The starting design is an 83-residue minibinder that rests three helices against a BlaI/MecI/CopY family transcriptional regulator from Bacteroidales.

Target sequence: MKKENALTLTRAELEVMEILWKSGKALDVHEVVGNYPEPQPAYTTISTVIRLLAMKGFVGHKKGNGKQHLYFPQISKAEYISQSVSDVKAKFFGGSVSSFVSFFLQEEQLSKEELEEIANLALSLSTTSPLTSKV

Starting binder: GVEEYEDAILELLEYFDAEEFYEYLDEKYDEYYKEYFGDYEEYDEEDFEDEDEYLKFILIILLKFIKDEYGIDLSDEYYDLLQ

Predicted complex (target, then binder):
Amino acid sequence: MKKENALTLTRAELEVMEILWKSGKALDVHEVVGNYPEPQPAYTTISTVIRLLAMKGFVGHKKGNGKQHLYFPQISKAEYISQSVSDVKAKFFGGSVSSFVSFFLQEEQLSKEELEEIANLALSLSTTSPLTSKV
Amino acid sequence: GVEEYEDAILELLEYFDAEEFYEYLDEKYDEYYKEYFGDYEEYDEEDFEDEDEYLKFILIILLKFIKDEYGIDLSDEYYDLLQ
Repeated sequence: MKKENALTLTRAELEVMEILWKSGKALDVHEVVGNYPEPQPAYTTISTVIRLLAMKGFVGHKKGNGKQHLYFPQISKAEYISQSVSDVKAKFFGGSVSSFVSFFLQEEQLSKEELEEIANLALSLSTTSPLTSKV
Repeated sequence: GVEEYEDAILELLEYFDAEEFYEYLDEKYDEYYKEYFGDYEEYDEEDFEDEDEYLKFILIILLKFIKDEYGIDLSDEYYDLLQ
């Protein structure tokens, strides 16, 4: 059952989102298709993917020239990544940041230098600073 | 209306894989486009007159995808929308 599948995009959906996130401006469907290498997907396929992304709240639209709609991401890439990580953490690590990070660090087989960089970053973030409710 | 087609499509894609559907659509688009609009040598990107027509077309193809790939004929379940 996929009632929370808004955070788990298909490959096709993610490809469209990556194009929109990278664009920096709203695009019509023709422009989105133009960002694909050959062989490009059919126009109607991309239009359908974009429509479903809009139904799921990932994409907004606004009026372009004539009858064309211009599409833009409603959710930022950072927001999508943050929500995806939160879901993984909740599902597999009991919502525990430390459990998630510990698993990741063990699986990545990082060098001593890389681990020291991560440790220093974590210490830097833990220094006295007001981390309350900032936008 | 638009909402009824949208609800049907989203409901079906809760149970059937949307990625498989997109691949099916990309493979079968020209075939179903010709069936829907008749023999047409070329088509433009905005051939549908309104959202209802577009979404009905997509629902029709989605139901064909489900029948072709899973052997399940759901056309009776969506009869009113397919009229």

Every structure and binding effect here comes from computer predictions of the interface, and none has been measured.

The binder's first helix lays E6 and L10 against target M55, and L13 against target L52. On its second helix, E19, Y22, D26 and Y29 hydrogen-bond to target T10, E13, T45 and T44, respectively. A loop brings E45 up to target Y43, and the third helix sets Y54 and I58 beside target T48. All mutations are in the binder, and each mutant is built on, and compared with, the best design so far.

Q: Y29, on the second helix, lies against target A42 and T44 and hydrogen-bonds to the latter. What does Y29W do?

A: It is predicted to be advantageous, and W29 is carried forward. The tryptophan rests on target T44 without the hydrogen bond or the contact with target A42, and binder D26 loses some contact with target T45. The broader ring may cover the threonine better, though the contacts alone don't explain the gain.

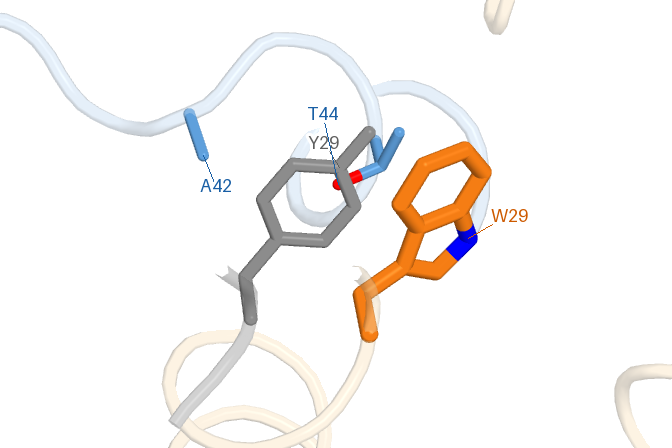
Y29W beside target A42 and T44, with the old side chain in gray, the new one in orange and target residues in blue. Only one of the repeated predictions is pictured each time, with dashes for its possible hydrogen bonds; the text counts only contacts that most of the models share.

Q: Y54, on the third helix, hydrogen-bonds to target T48 and leans on target R51. What happens when Y54F removes its hydroxyl?

A: Predicted binding is weaker. F54 lies against target S47 and R51, and binder L25, D26 and E51 pick up contacts. These apparently cannot replace a hydroxyl suited to this polar patch.

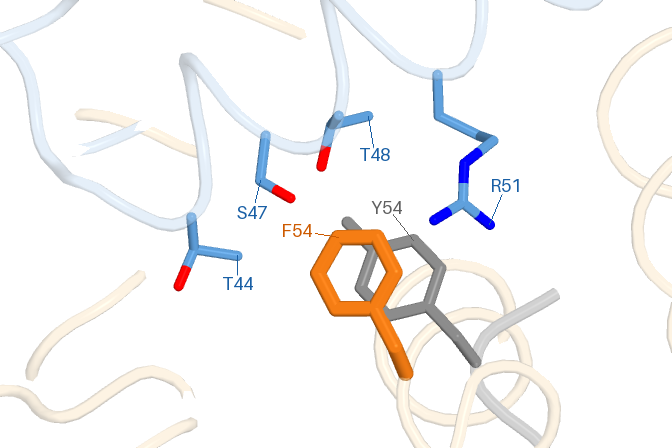
Y54F among target T44, S47, T48 and R51.

Q: Y22, on the second helix, hydrogen-bonds to target E13 and nestles against target V49 and L52. How does Y22N fare?

A: This mutant is predicted to bind far worse, and it cannot be placed reliably on the target. Asparagine is probably too small to cover the hydrophobic pair and reach the glutamate as tyrosine does.

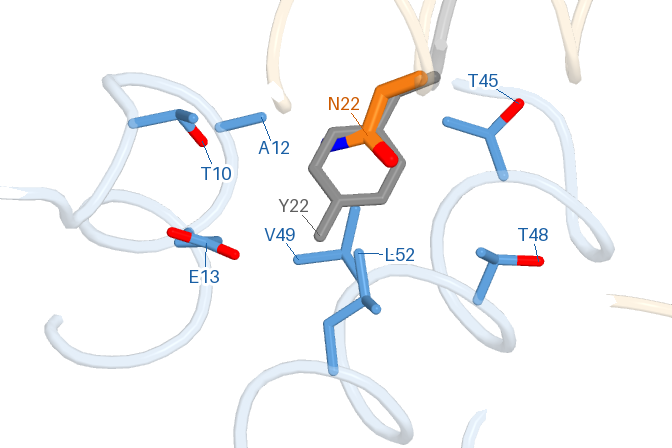
Y22N laid onto the earlier design's pose, with target T10, A12, E13, T45, T48, V49 and L52.

Q: L10, on the first helix, touches target M55 and K56. What comes of L10F?

A: The mutant is expected to be a weaker binder. F10 keeps only the contact with target M55, and binder L13 comes away from target L52. The bulkier ring may keep the helix from settling closely.

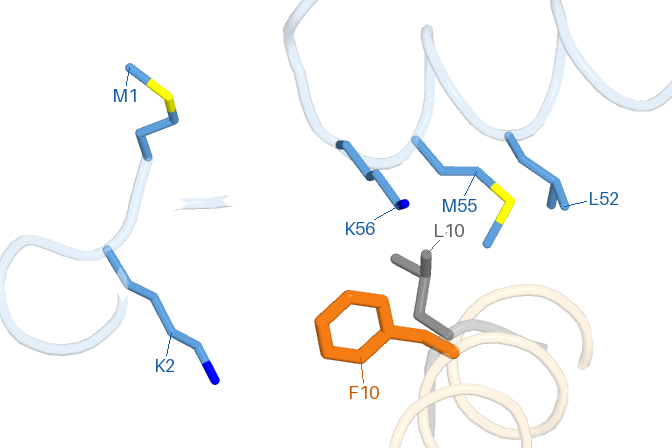
L10F with target M1, K2, L52, M55 and K56.

Q: E19, on the second helix, hydrogen-bonds to target T10 and the backbone of target A12. What if E19K reverses its charge?

A: The mutation is predicted to be very damaging. K19 only grazes target T10, and binder I9 loses target M55, although E45 gains bonds to target S47 and R51. Backbone NH groups near the start of a helix favor hydrogen-bond acceptors, so lysine's inability to accept is a likely cause.

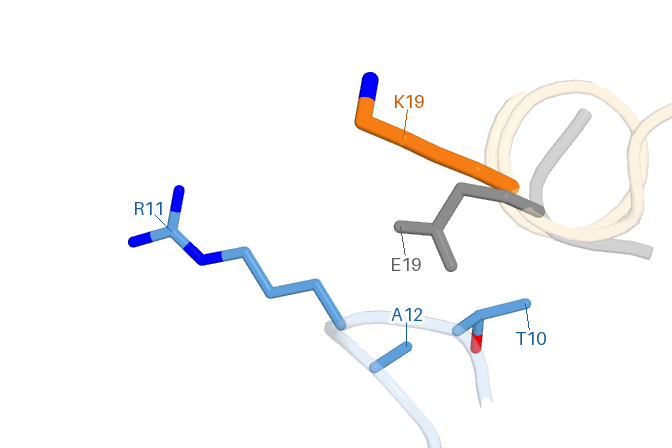
E19K next to target T10, R11 and A12.

Q: F21, on the second helix, makes only glancing contact with target T48. What is the effect of F21E?

A: Predicted binding is far weaker, with no dependable arrangement of the complex. So slight a contact doesn't explain this. The ring may instead support the binder's own fold, a role that would suit a charged side chain poorly.

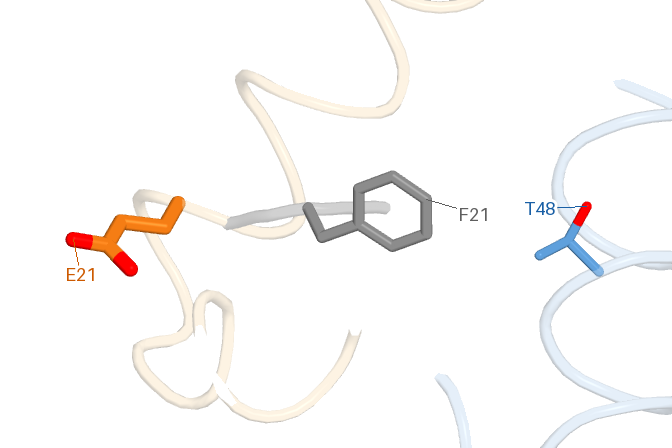
F21E laid onto the earlier design's pose, near target T48.

Q: E46, in the binder's loop, rests against target H30. Does shortening it with E46D matter?

A: It is predicted to be tolerated, with no clear gain, so E46 stays. D46 brushes target K67, and binder Y54 gains a hydrogen bond to target R51. The loop seems able to accommodate either acid.

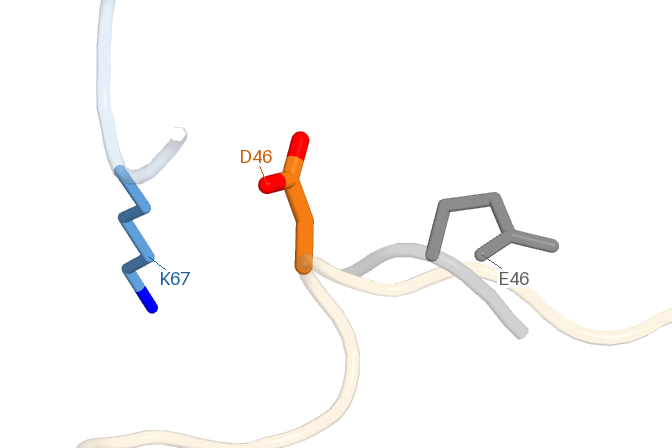
E46D near target K67, with the old binder laid onto the new pose.

Q: Back at F21 and its light touch on target T48, how does the uncharged F21N do?

A: It is predicted to bind far worse. N21 has no consistent target contact, and the binder shifts. Its E6 and E23 form salt bridges to target R51 and R11, but Y22 loses its bond to target E13, and I9 and L25 lose contacts too. Charge is thus unlikely to be the whole problem at position 21, where the ring may hold the helices in place.

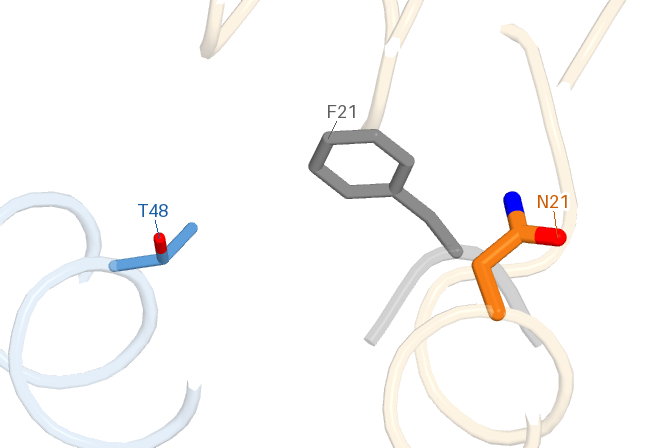
F21N beside target T48.

Q: E6, on the first helix, lies along target M55. What follows from E6K?

A: Predicted binding is about the same, and the mutation is not kept. K6 still lies on target M55, while binder E46 gains a salt bridge to target K67. The methionine probably meets the hydrocarbon stem that both side chains offer.

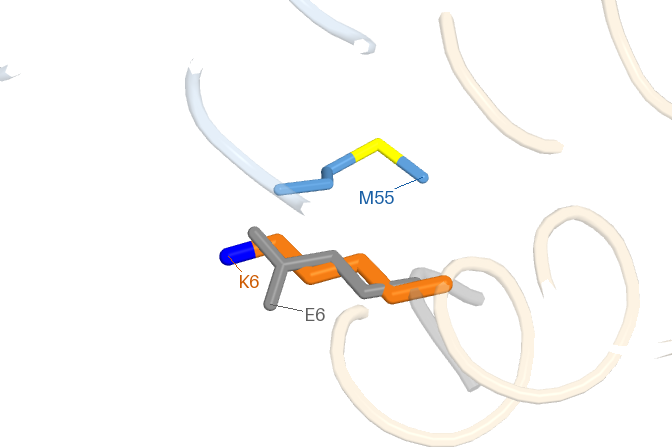
E6K against target M55.

Q: F21 skims target T48, and loop residue E45 skims target Y43 and T44. What about F21Y together with E45H?

A: The pair is predicted to be tolerated but brings no advance, so it is left behind. Y21 and H45 lightly touch target T48 and T44, respectively, and binder D26 settles against target T45. This fits the idea that an aromatic ring matters at position 21.

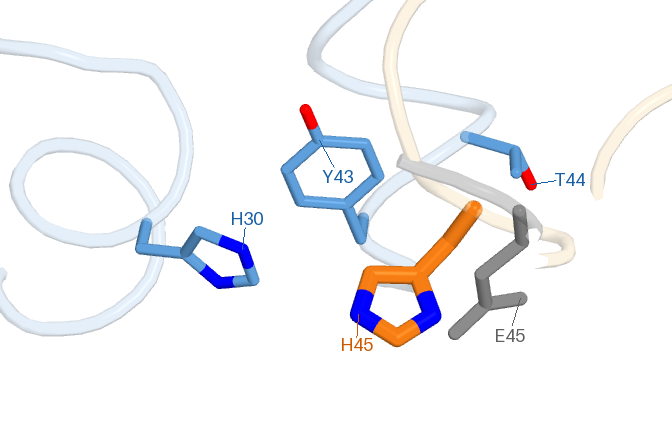
E45H with target H30, Y43 and T44.

Q: What happens if E19M puts a nonpolar chain where glutamate bonds to target T10 and the backbone of target A12?

A: A weaker binder is expected. M19 lies against both residues but hydrogen-bonds to neither, suggesting that filling the space is not enough.

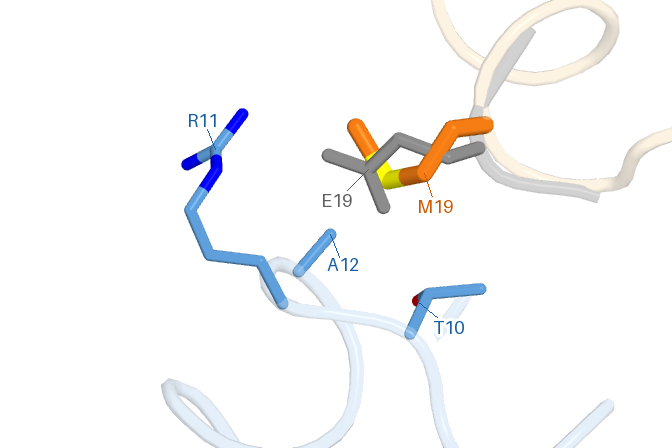
E19M beside target T10, R11 and A12.

Q: E6 touches target M55, while Y54 bonds to target T48 and leans on target R51. How do E6Q and Y54F do together?

A: The mutant is predicted to bind worse. Q6 stays on target M55 and F54 on target R51, but the hydrogen bond goes, as does binder I9's contact with target M55. Y54F was unfavorable alone, so the missing hydroxyl is the likelier cause.

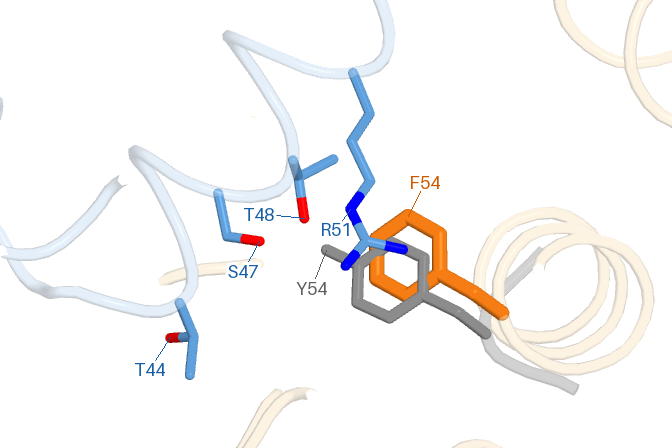
Y54F in the double mutant, with target T44, S47, T48 and R51.

Q: On the second helix, E19 bonds to target T10 and A12, and D26 to target T45. What do E19F and D26Q do?

A: Together they are predicted to be very damaging. F19 covers target T10 and A12 without hydrogen bonds, and Q26 trades target T45 for the backbone of target A42. Both polar anchors change, so the cost cannot be assigned to either.

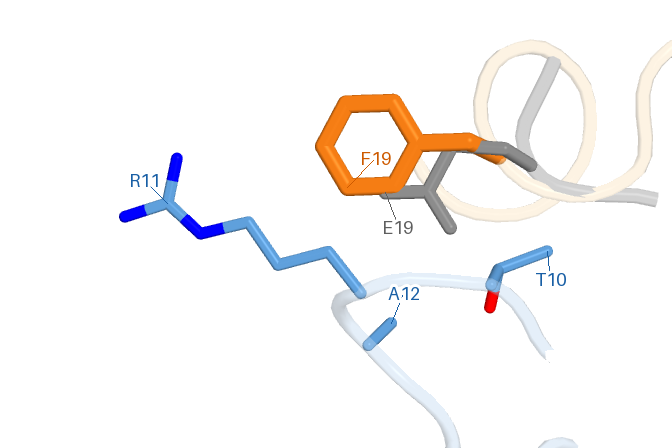
E19F with target T10, R11 and A12.

Q: The binder's own K67, on the third helix, makes no lasting contact with the target. Does K67E change anything?

A: Predicted binding is essentially unchanged, and the lysine stays. The glutamate finds no partner either, presumably because this position is too far from the interface.

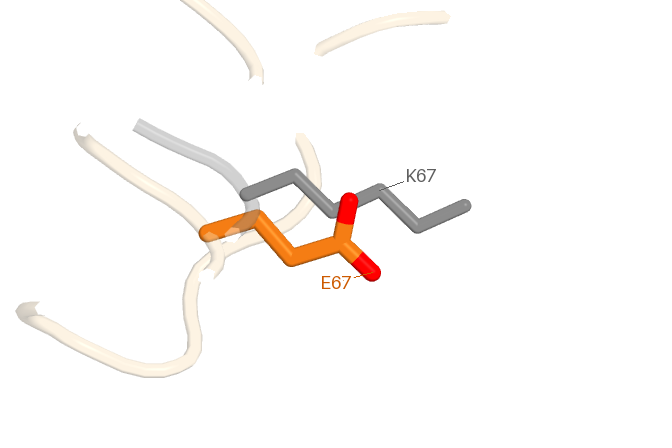
Binder mutation K67E, with no target residue close enough to draw.

Q: E6 sits on target M55, and loop residue E46 on target H30. What is the result of E6D with E46K?

A: This is expected to be a much weaker binder. D6 still meets target M55, but binder I9 loses it, and K46 has no stable partner. A positive loop residue may be unwelcome near target K67, or aspartate may unsettle the first helix. This mutant cannot separate the two.

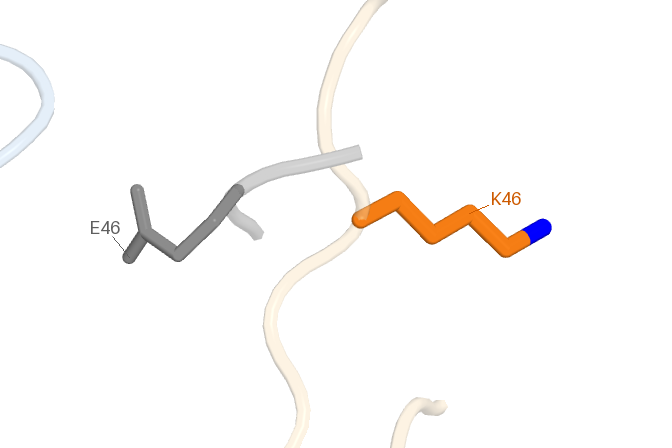
E46K, with the old binder laid onto the new pose and no target residue close enough to draw.

Q: I9, on the first helix, contacts target M55, and D26 hydrogen-bonds to target T45. What if I9V and D26S trim both?

A: The pair is predicted to be tolerated, though it is not carried forward. V9 just reaches target L52, and S26 just reaches target T45. Neither original contact appears essential.

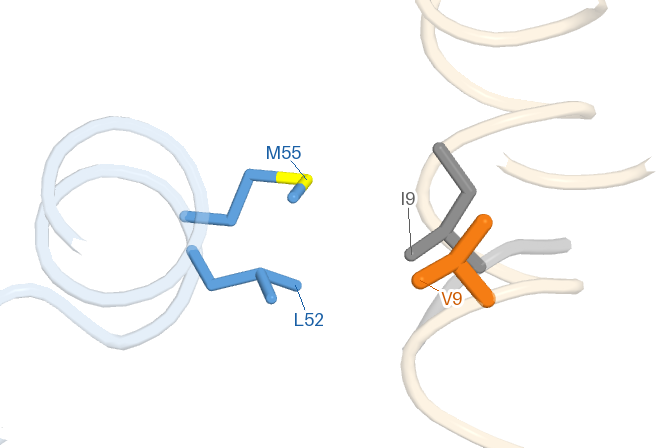
I9V near target L52 and M55.

Q: Along the first helix, E6 meets target M55 and L13 meets target L52. How does E6D with L13S turn out?

A: Predicted binding is far weaker. D6 keeps its contact and adds a salt bridge to target R51, against which binder L55 replaces Y54. S13 hardly reaches target L52. Lost hydrophobic cover is a plausible cause, but both mutants containing E6D fare badly, so the aspartate may contribute.

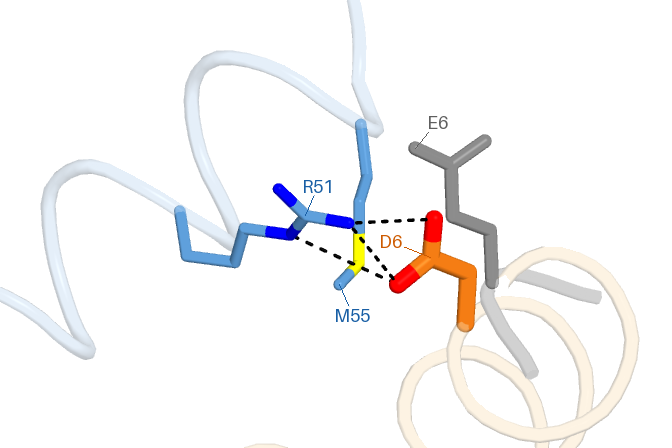
E6D with target R51 and M55.

Q: E19 bonds to target T10 and the backbone of target A12, while L25, on the same helix, rests on target T48. What do E19Q and L25V bring?

A: The mutant is predicted to bind better and becomes the best design so far. Q19 keeps glutamate's hydrogen bonds and also engages the backbone of target R11, while V25 stays on target T48. Binder Y22 gains contact with target T10 and T48, and L55 with target R51, though Y54's bond and I58's contact with target T48 are lost. The amide may suit the helix start, and valine may make room for Y22, but neither mutation is tested alone.

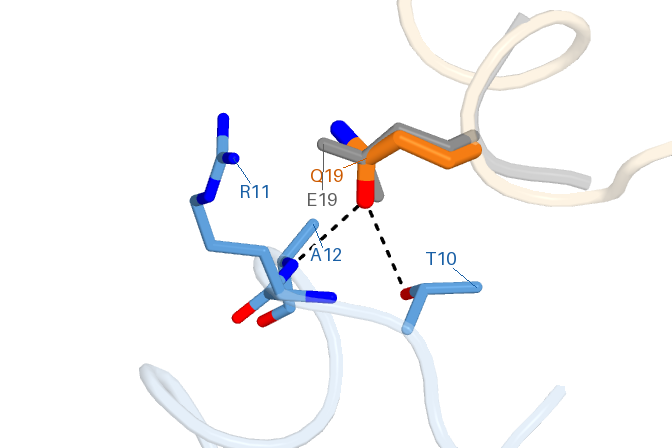
E19Q beside target T10, R11 and A12.

Q: Q19 now bonds to target T10 and the backbone of target R11 and A12. Where does Q19R lead?

A: It is predicted to be damaging, so glutamine stays. R19 touches target T10 without any of those bonds, and binder Y22 loses its contact with that threonine. Like lysine, arginine cannot accept hydrogen bonds through its side chain, which probably explains the setback.

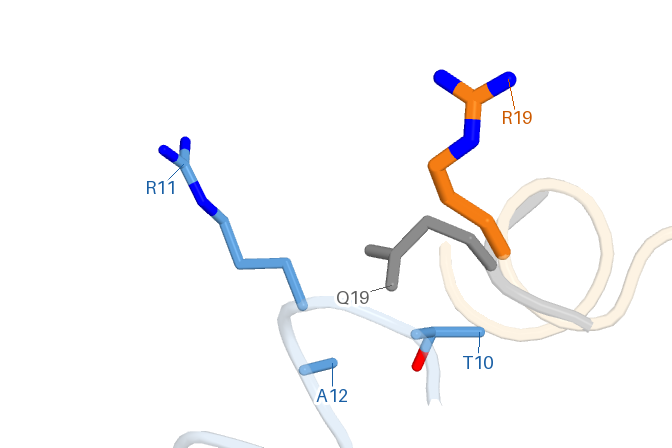
Q19R with target T10, R11 and A12.

The best design overall carries E19Q, L25V and Y29W. It is predicted to bind far better than the starting design, and its interface is modelled with confidence.

Final binder: GVEEYEDAILELLEYFDAQEFYEYVDEKWDEYYKEYFGDYEEYDEEDFEDEDEYLKFILIILLKFIKDEYGIDLSDEYYDLLQ

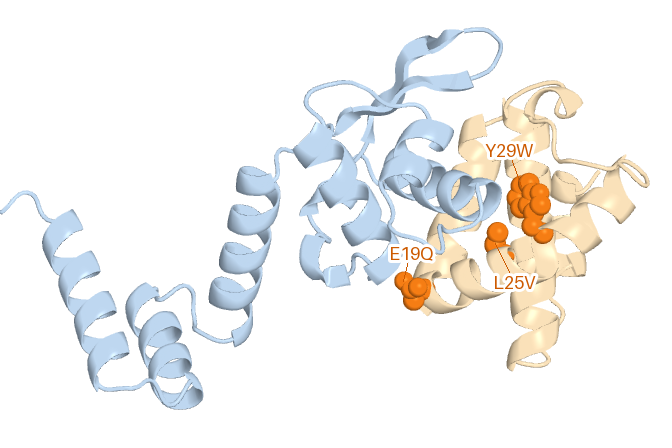
The final complex, with the target in pale blue, the binder in pale orange and the side chains that differ from the start as orange spheres.

So what does this target want? The predictions favor a second helix with a hydrogen-bond acceptor at position 19, facing target T10, R11 and A12. Glutamine there does best, paired with valine at 25 over target T48. They also favor tyrosine at 22, spanning target E13, V49 and L52, tryptophan at 29 over target T44, and an aromatic ring at 21, even though it scarcely meets the target.

On the flanking helices, the predictions favor leucines at binder positions 10 and 13 against target M55 and L52, and tyrosine at 54, whose hydroxyl can reach target S47 or T48. Binder positions 6, 9, 26, 45, 46 and 67 each accept at least one substitution. The changes to avoid are positive or nonpolar side chains at 19, nonaromatic polar ones at 21 or 22, and phenylalanine at 10 or 54, along with E6D combined with either L13S or E46K.